# Shaping an antibody against the S4 domain of a tyrosine-tRNA ligase

The target is the S4 RNA-binding domain of tyrosine-tRNA ligase from Corynebacterium efficiens. Its binding site combines a helical stretch, bearing arginines and a glutamate, with strands and loops that supply further positive charge.

Target sequence: RTIVDLLIASGLVDSRGAARRTISEGGAYVNNERITADDWEPSESDLLHGQWLVLRKGKKNFAGVKI

The binder is an antibody Fv, made of heavy-chain and light-chain variable domains. Numbering runs sequentially along each chain and follows no antibody scheme.

Starting design: VH: QVQLVQSGAEVKKPGASVKVSCKAFGYTFTDFTIHWVRQAPGQGLEWVGWIYADDGFTNYAQKFQGRVTMTRDTSISTAYMELSRLRSDDTAVYYCARRYEEDGDKIGFAYWGQGTMVTVSS VL: DIQMTQSPSSVSASVGDRVTIACRASQSIDDELNWYQQRPGKAPQLLIYAASKLLSGVPSRFSGSGSGTDFTLTINSLQPEDFATYYCQQDYGKSYTFGGGTKLEIK

Modelled complex:
């Protein structure tokens, strides 16, 4: 699952286009690190407590995603 | 009401630099990216790049890498585009633009500044 | 970069006519295409996003269709105020390229 898929699954965006624009314009973060590649995928070392990612859209919109 | 107001027209000689400003009104400046688009006389639209107002992160079209610098001042809600080593084919109207937001999704460029004519002539 | 090819480069039509403008992308861009109208001496105005969705306040005589690589803008019952240049713009890639424009002239 790519960052595009994760942003949609999290409810932070409603479409793949919105996800891609969020990423391409510097507004997508995983565990507070900016993600600039729309094909980015999490590794095991990215998982909080072995199973969670914290996604952020822009400055204030957060969501947890369970892997 | 969202509004983008740009600095006035500029006349420059080849080799100089120009810095165009874009002051934002009617929204939280740091929540949005500002895009820059130019249009040479009688020609089409050309995307130059963007700056994310919150932290100043930028992305430039490959054609402008090394000559364009985008900055912002969040205290006065203003974005800037500086183009260096100007040449005659940089003569254009330079627009700043912001995306429309629908249901939390940012879509096409619905808000545009009035444009800044930059003329480069010897 | 994704190249956007518009056709025709200009078109003459009469008030009341139906006008169709084409835009082709060099690769699939799904439905990530926007259409803009630009009147002489003015900034562009967004008409349509996501290939077919009208921005609020845009007259219903404007419509967009297509996906993948081939897109059209249609103006039903052309009005005098529709004299302008129209641009498509891909919103899929990392750089946001525009088509070359189509100038619509009223006969």
């Amino acid at each position: 699952r790519t960052i595009v898929d994760l942003l949609i699954a999290s409810g932070l965006v409603d479409s793949r286009g919105a996800a891609r624009r969020t990423i391409s314009e510097g507004g997508a973060y995983v565990n507070n690190e900016r993600i600039t590649a729309d094909d980015w995928e999490p590794s095991e070392s990215d998982l909080l407590h072995g199973q969670w990612l914290v996604l952020r859209k822009g400055k204030k919109n957060f969501a947890g995603v369970k892997i | 009401q969202v509004q983008l107001v740009q600095s006035g027209a500029e006349v420059k000689k080849p080799g100089a630099s120009v810095k165009v400003s874009c002051k934002a009104f009617g929204y939280t400046f740091t929540d949005f990216t500002i895009h820059w688009v130019r249009q040479a006389p009688g020609q089409g639209l050309e995307w130059v790049g963007w700056i994310y107002a919150d932290d100043g992160f930028t992305n430039y079209a490959q054609k402008f890498q090394g000559r364009v610098t985008m900055t912002r001042d969040t205290s006065i809600s203003t974005a800037y585009m500086e183009l260096s080593r100007l040449r005659s084919d940089d003569t254009a109207v330079y627009y700043c633009a912001r995306r429309y937001e629908e249901d939390g999704d940012k879509i096409g460029f619905a808000y545009w500044g009035q444009g800044t004519m930059v003329t480069v002539s010897s | 970069d994704i190249q956007m090819t518009q056709s025709p480069s200009s078109v003459s039509a009469s008030v009341g006519d139906r006008v169709t403008i084409a835009c082709r992308a060099s690769q699939s861009i799904d439905d990530e295409l926007n259409w803009y109208q630009q009147r002489p001496g003015k900034a562009p105005q967004l008409l349509i996003y996501a290939a077919s969705k009208l921005l609020s306040g845009v007259p219903s005589r404007f419509s967009g269709s297509g996906s993948g690589t081939d897109f059209t803008l249609t103006i039903n019952s052309l009005q005098p105020e529709d004299f302008a240049t129209y641009y498509c713009q891909q919103d899929y890639g990392k750089s946001y390229t525009f088509g070359g424009g189509t100038k619509l002239e009223i006969k």

All structures and outcomes here come from computation, not from experiment. Each mutant is built from, and compared with, the working design, meaning the best design so far.

## 1. Light-chain Glu32 to Asp

Light-chain Glu32, in CDR-L1, forms salt bridges with target Arg20 and Arg21. It also rests against target Gly17 and hydrogen-bonds to its backbone. Introduce Asp here and the result is a predicted improvement in binding.

Asp keeps the salt bridges and gives up the glycine contacts. The shorter side chain may hold its charge beside the arginines with less freedom of motion to lose. This mutant becomes the working design.

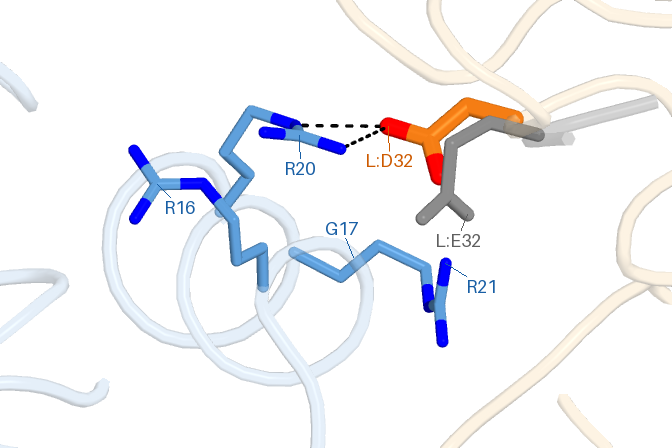
Light-chain Glu32 (gray) to Asp (orange), with target Arg16, Gly17, Arg20 and Arg21 in blue. Throughout, dashed lines are the polar contacts of just the one model drawn; the text goes by what most predictions agree on, which may be fewer bonds.

## 2. Light-chain Asp30 to Trp

Light-chain Asp30, also in CDR-L1, makes a salt bridge with target Arg20. Following the edit to Trp, predicted affinity decreases sharply relative to the working design.

Trp finds no lasting partner, and light-chain Tyr96 loses its hold on target Glu25. New heavy-chain contacts with target Glu25, Gly26 and Tyr29 apparently cannot make up for this and the missing charge pair. Asp stays.

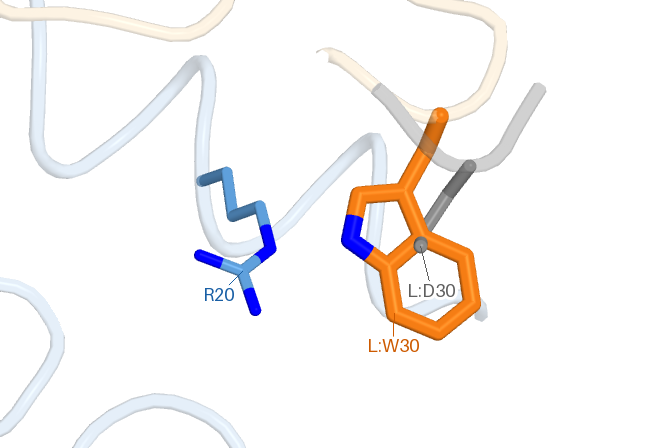
Light-chain Asp30 to Trp, with target Arg20.

## 3. Heavy-chain Asp105 to Tyr

Heavy-chain Asp105, in CDR-H3, lies against target Ala18, near the like charge of target Asp14. The complex bearing Tyr here is predicted to be much looser than that of the working design.

The mutant cannot be placed reliably on the target, so its contacts are unknown. Any relief from repulsion may be outweighed by the ring's bulk, or by losing an acid at a largely positive site. The edit is dropped.

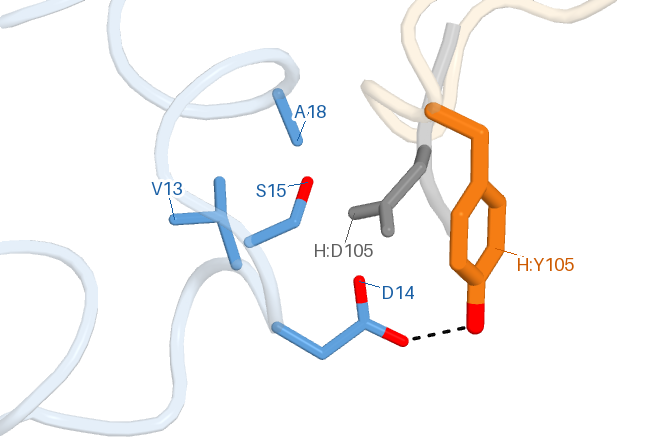
Heavy-chain Asp105 to Tyr, with target Asp14 and Ala18.

## 4. Heavy-chain Arg99 to Gly

Heavy-chain Arg99, in CDR-H3, forms a salt bridge with target Glu25 and presses against both that residue and the similarly charged target Arg21. Per the model, the edit to Gly probably impairs recognition of the target severely.

No dependable binding arrangement emerges. Removing the side chain presumably costs more in charge pairing and packing than it saves in repulsion, and Gly may also loosen the loop. Arg is retained.

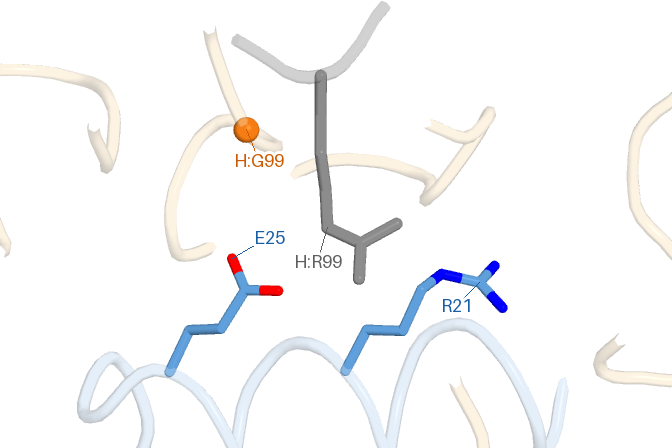
Heavy-chain Arg99 to Gly, laid onto the earlier design's pose, with target Arg21 and Glu25.

## 5. Heavy-chain Asp54 to Asn

Heavy-chain Asp54, in CDR-H2, sits against target Lys59. Set against the working design, the Asn mutant is about equivalent in predicted binding.

Asn keeps the lysine contact, and heavy-chain Asp55 gains a hydrogen bond to target Tyr29. Because Asn resembles Asp in shape but is neutral, the negative charge seems to contribute little here. The working design is unchanged.

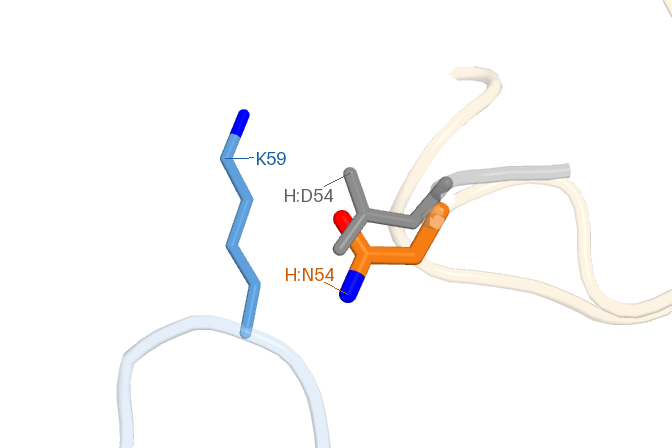
Heavy-chain Asp54 to Asn, with target Lys59.

## 6. Heavy-chain His35 to Glu

Heavy-chain His35, in CDR-H1, touches target Glu25 and hydrogen-bonds to it. Introduce Glu and the computed result is a decline in binding.

The new side chain makes no stable target contact, probably because it offers an acid to another acid. Packing also shifts: target Arg21 trades heavy-chain Arg99 for heavy-chain Ile107, and light-chain Tyr96 no longer rests on target Glu25. His stays.

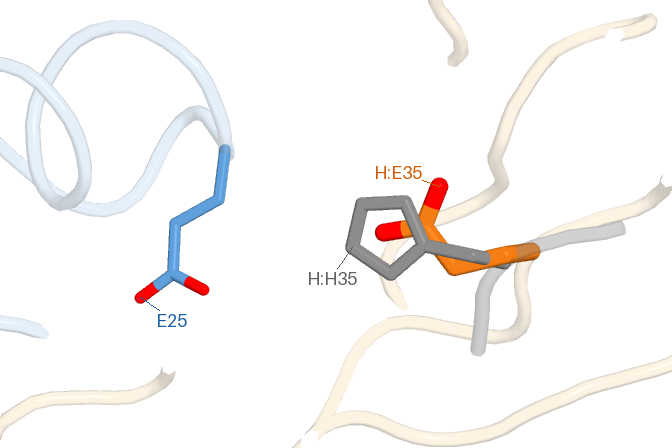
Heavy-chain His35 to Glu, with target Glu25.

## 7. Heavy-chain Thr33 to Arg

Heavy-chain Thr33, in CDR-H1, only grazes target Glu25. With Arg in its place, modelled affinity falls far below that of the working design.

The structure of this complex is too uncertain to interpret. Arg could in principle pair with the glutamate, but there may be too little room for so long a side chain. The edit is discarded.

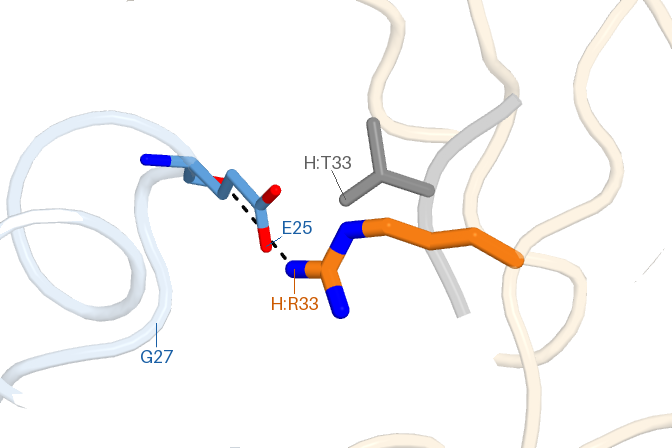
Heavy-chain Thr33 to Arg, with target Glu25 and Gly27.

## 8. Heavy-chain Thr33 to Ser

Changing heavy-chain Thr33 to Ser keeps the hydroxyl and removes a methyl group at the fringe of target Glu25. The modelled complex is likely much looser than with the working design.

Ser brushes the glutamate just as lightly. Contacts with target Gly26 and Tyr29 appear elsewhere, but light-chain Tyr96 loses its hydrogen bond and packing with target Glu25. The branched shape of Thr may help organize its neighbours, although its own contact does not explain so large an effect. Thr is retained.

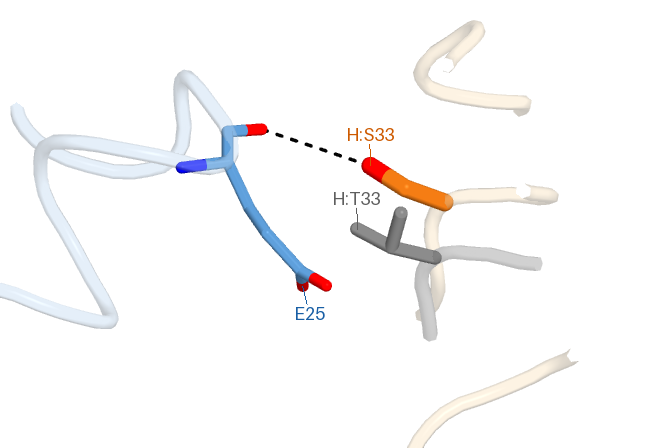
Heavy-chain Thr33 to Ser, with target Glu25.

## 9. Light-chain Tyr92 to Gly

Light-chain Tyr92, in CDR-L3, lies against target Arg20. According to the model, the edit to Gly probably does great harm to recognition.

The mutant has no well-defined position on the target. An aromatic ring offers arginine a broad surface, and losing it while making the loop more flexible is a plausible cause. Tyr stays.

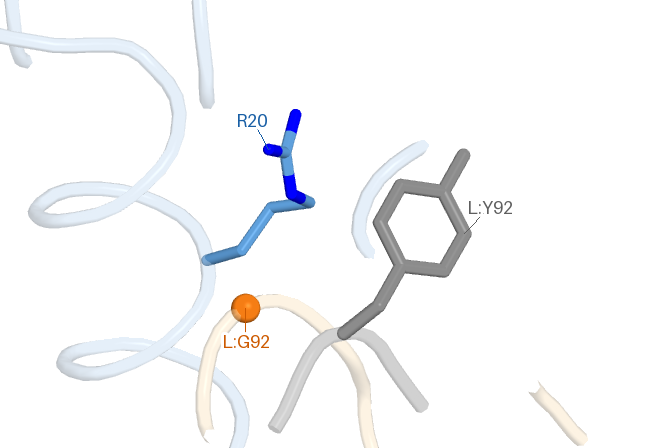
Light-chain Tyr92 to Gly, with target Arg20.

## 10. Heavy-chain Arg99 to Trp

This edit puts a large neutral ring in place of heavy-chain Arg99, which touches target Arg21 and pairs with target Glu25. Versus the working design, predicted binding is far weaker.

Again the bound structure is uncertain. Since neither Gly nor Trp can stand in, the position probably needs a positive charge that reaches the glutamate. Arg is kept.

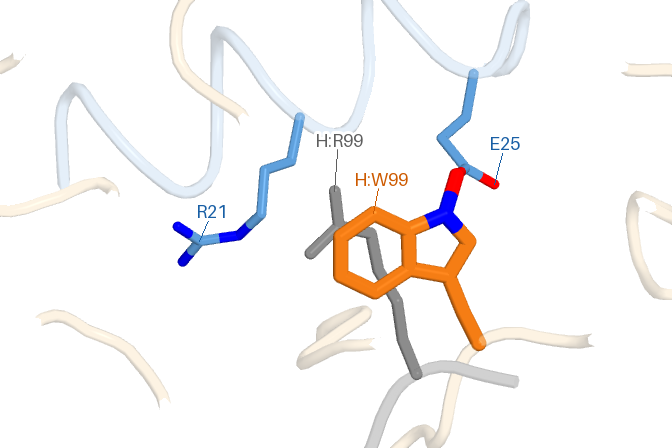
Heavy-chain Arg99 to Trp, with target Arg21 and Glu25.

## 11. Heavy-chain Asp54 to Phe

Heavy-chain Asp54 meets target Lys59 without forming a salt bridge. Put Phe there and what follows is an improvement in predicted binding.

Phe rests against the same lysine, with no new partners to explain the gain. Lysine has a long hydrocarbon stem, however, which a ring may cover better than Asp or Asn can. Heavy-chain Phe54 joins light-chain Asp32 in the working design.

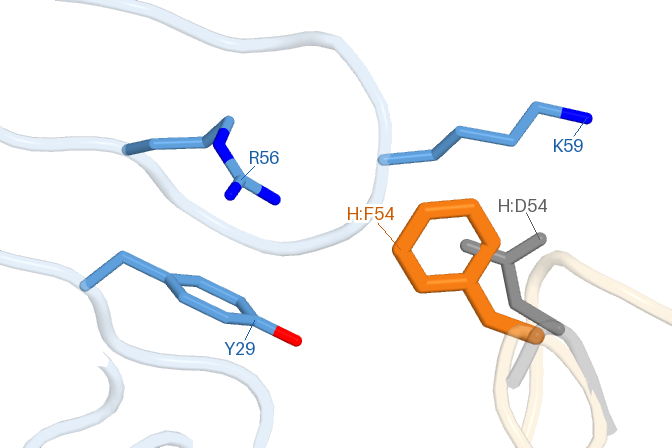
Heavy-chain Asp54 to Phe, with target Tyr29, Arg56 and Lys59.

## 12. Heavy-chain Tyr52 to Phe

Heavy-chain Tyr52, in CDR-H2, covers target Gly26. After the edit to Phe, which removes only the hydroxyl, computed affinity decreases relative to the working design.

The ring still meets the glycine, so the contacts leave the loss unexplained. A polar oxygen may suit these surroundings better than bare hydrocarbon. The edit is not kept.

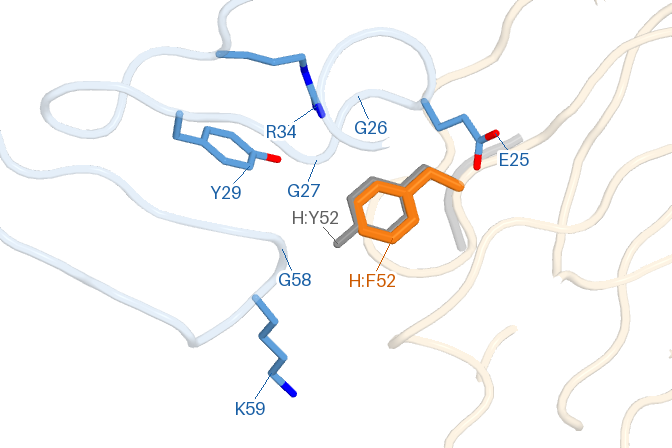
Heavy-chain Tyr52 to Phe, with target Gly26, Tyr29 and Arg34.

## 13. Light-chain Tyr96 to Phe

Light-chain Tyr96, in CDR-L3, hydrogen-bonds to target Ser24 and Glu25 and leans on the latter. The complex bearing Phe is expected to be far looser than that of the working design.

Phe only skims these residues. Heavy-chain contacts also rearrange, with heavy-chain Trp50 replacing heavy-chain Tyr52 and Phe57 against target Gly26. The hydroxyl probably anchors this part of the interface, and Tyr stays.

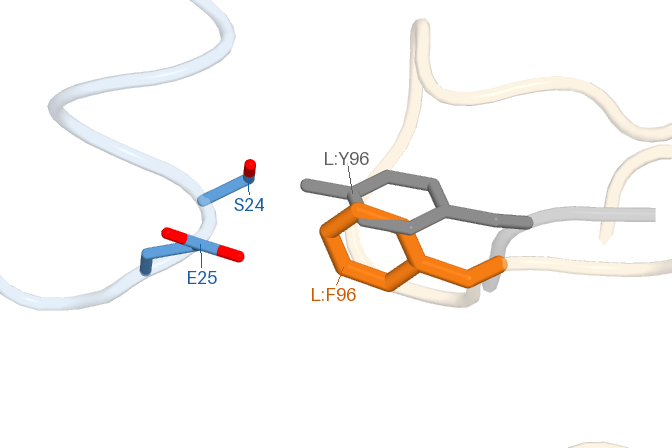
Light-chain Tyr96 to Phe, with target Ser24 and Glu25.

## 14. Heavy-chain Tyr52 to His

Here a smaller, polar ring replaces that of heavy-chain Tyr52 over target Gly26. Per the model, the edit probably impairs recognition of the target.

His makes only glancing contact with target Glu25 and Gly26, and heavy-chain Thr33 loses packing against that glutamate. His seems to surrender the fit of Tyr without adding an interaction in return. The working design stands.

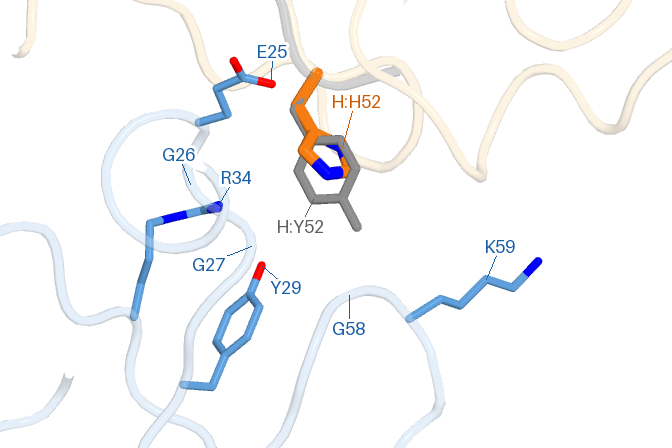
Heavy-chain Tyr52 to His, with target Glu25, Gly26 and Arg34.

## 15. Heavy-chain Phe54 to Lys

Heavy-chain Phe54 lies against target Lys59. Compared with the working design, the Lys mutant is predicted to bind far more weakly.

No trustworthy bound structure results. Repulsion between the lysines is a reasonable inference, since acidic, neutral polar and aromatic side chains are all tolerated here. Phe is retained.

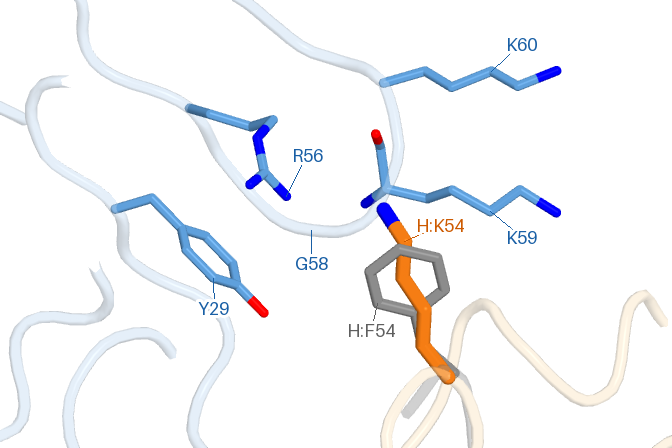
Heavy-chain Phe54 to Lys, laid onto the earlier design's pose, with target Arg56, Lys59 and Lys60.

## 16. Heavy-chain Ile107 to Thr

Heavy-chain Ile107, in CDR-H3, makes only marginal contact with target Arg21. Introduce Thr and the prediction is a steep decline in binding.

Thr actually settles against that arginine, so the contacts do not account for the result. The larger, nonpolar Ile may support the shape of the loop. It stays.

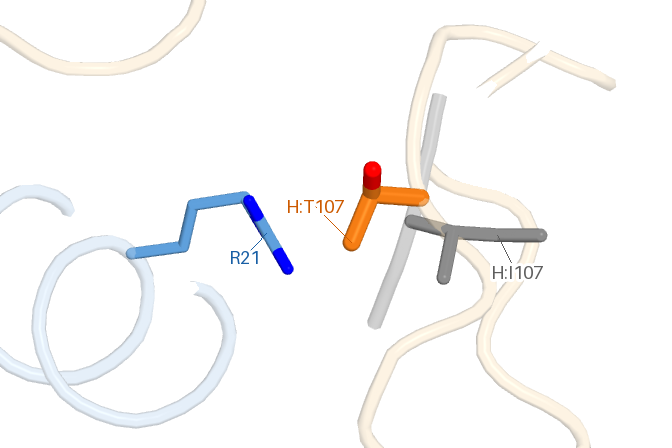
Heavy-chain Ile107 to Thr, with target Arg21.

## 17. Heavy-chain Tyr52 to Asp

This edit exchanges the ring of heavy-chain Tyr52, resting on target Gly26, for a short acid. With the working design as reference, predicted affinity increases.

Asp forms a salt bridge with target Arg34. Heavy-chain Trp50 shifts its packing from target Ser24 to Gly26 and hydrogen-bonds to the serine's backbone. Heavy-chain Ile107 closes on target Arg21, while heavy-chain Phe57 leaves target Gly26 and Thr36. The new charge pair, which neither Phe nor His supplies, probably more than repays the lost ring. The edit enters the working design.

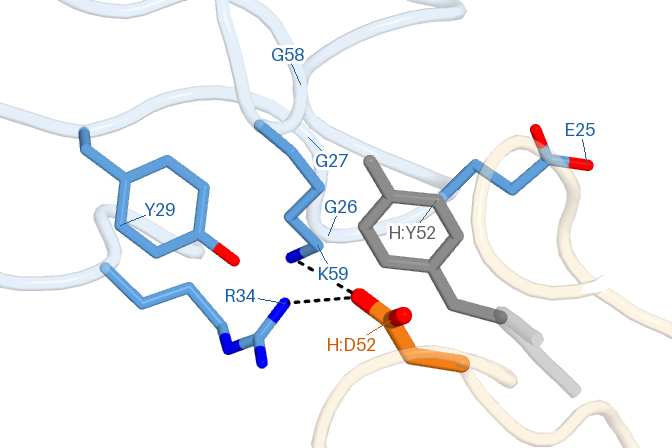
Heavy-chain Tyr52 to Asp, with target Gly26, Arg34 and Lys59.

## 18. Heavy-chain Phe57 to Gly

Heavy-chain Phe57, in CDR-H2, sits against target Arg34. The modelled complex bearing Gly is likely much looser than with the working design.

Gly scarcely reaches the arginine. Hydrogen bonds gained elsewhere, to target Tyr29 and Ser24, apparently cannot replace the aromatic surface. Phe is kept.

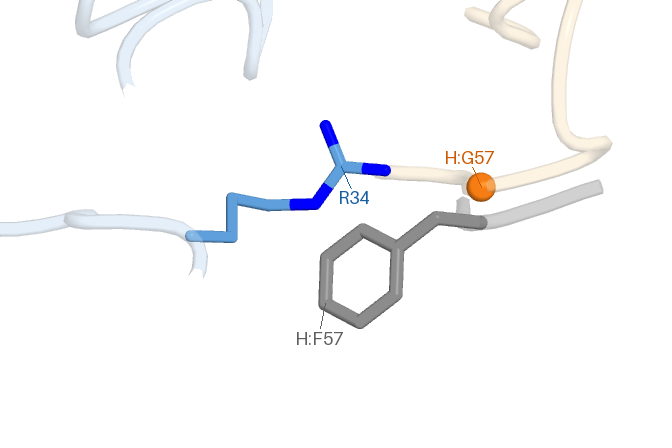
Heavy-chain Phe57 to Gly, with target Arg34.

## The resulting design

The best design carries light-chain Glu32 to Asp, heavy-chain Asp54 to Phe and heavy-chain Tyr52 to Asp. It is predicted to bind far better than the starting design, and its interface is modelled with confidence.

Final design: VH: QVQLVQSGAEVKKPGASVKVSCKAFGYTFTDFTIHWVRQAPGQGLEWVGWIDAFDGFTNYAQKFQGRVTMTRDTSISTAYMELSRLRSDDTAVYYCARRYEEDGDKIGFAYWGQGTMVTVSS VL: DIQMTQSPSSVSASVGDRVTIACRASQSIDDDLNWYQQRPGKAPQLLIYAASKLLSGVPSRFSGSGSGTDFTLTINSLQPEDFATYYCQQDYGKSYTFGGGTKLEIK

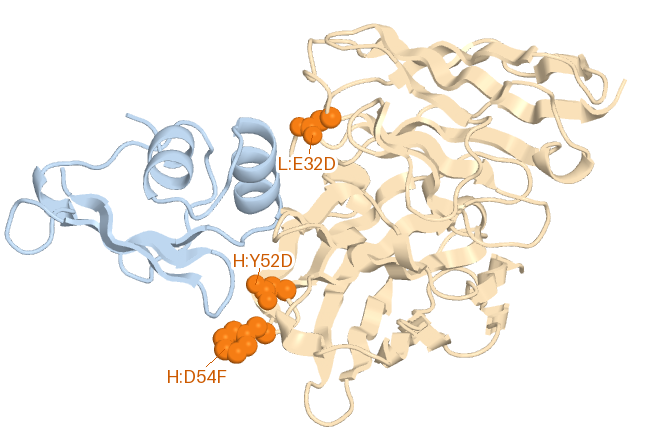
The whole final complex, with the target pale blue, the binder pale orange and the side chains that differ from the start as orange spheres.

## What this target wants from a binder

The predictions favor meeting the target's arginines with short acids and nonpolar surface together. Target Arg20 pairs with light-chain Asp30 and Asp32 and rests against light-chain Tyr92. Target Arg21 pairs with light-chain Asp32 and heavy-chain Asp105, beside heavy-chain Ile107. Target Arg34 pairs with heavy-chain Asp52 and Asp55 and lies against heavy-chain Phe57. At target Lys59, by contrast, an aromatic ring at heavy-chain position 54 is favored over an acid.

Around target Ser24 and Glu25, the predictions favor hydrogen-bond donors and a well-placed positive charge. Heavy-chain Arg99 and His35 engage the glutamate, with the small, branched heavy-chain Thr33 alongside, while light-chain Tyr96 and heavy-chain Trp50 hold the serine's backbone.

The predictions argue against an acid facing target Glu25, a positive charge facing target Lys59, bulky rings in place of light-chain Asp30 or heavy-chain Arg99 and Asp105, and Gly in place of contacting side chains. Even modest edits to heavy-chain Thr33, heavy-chain Ile107 and light-chain Tyr96 carry large predicted costs, so these residues are best preserved.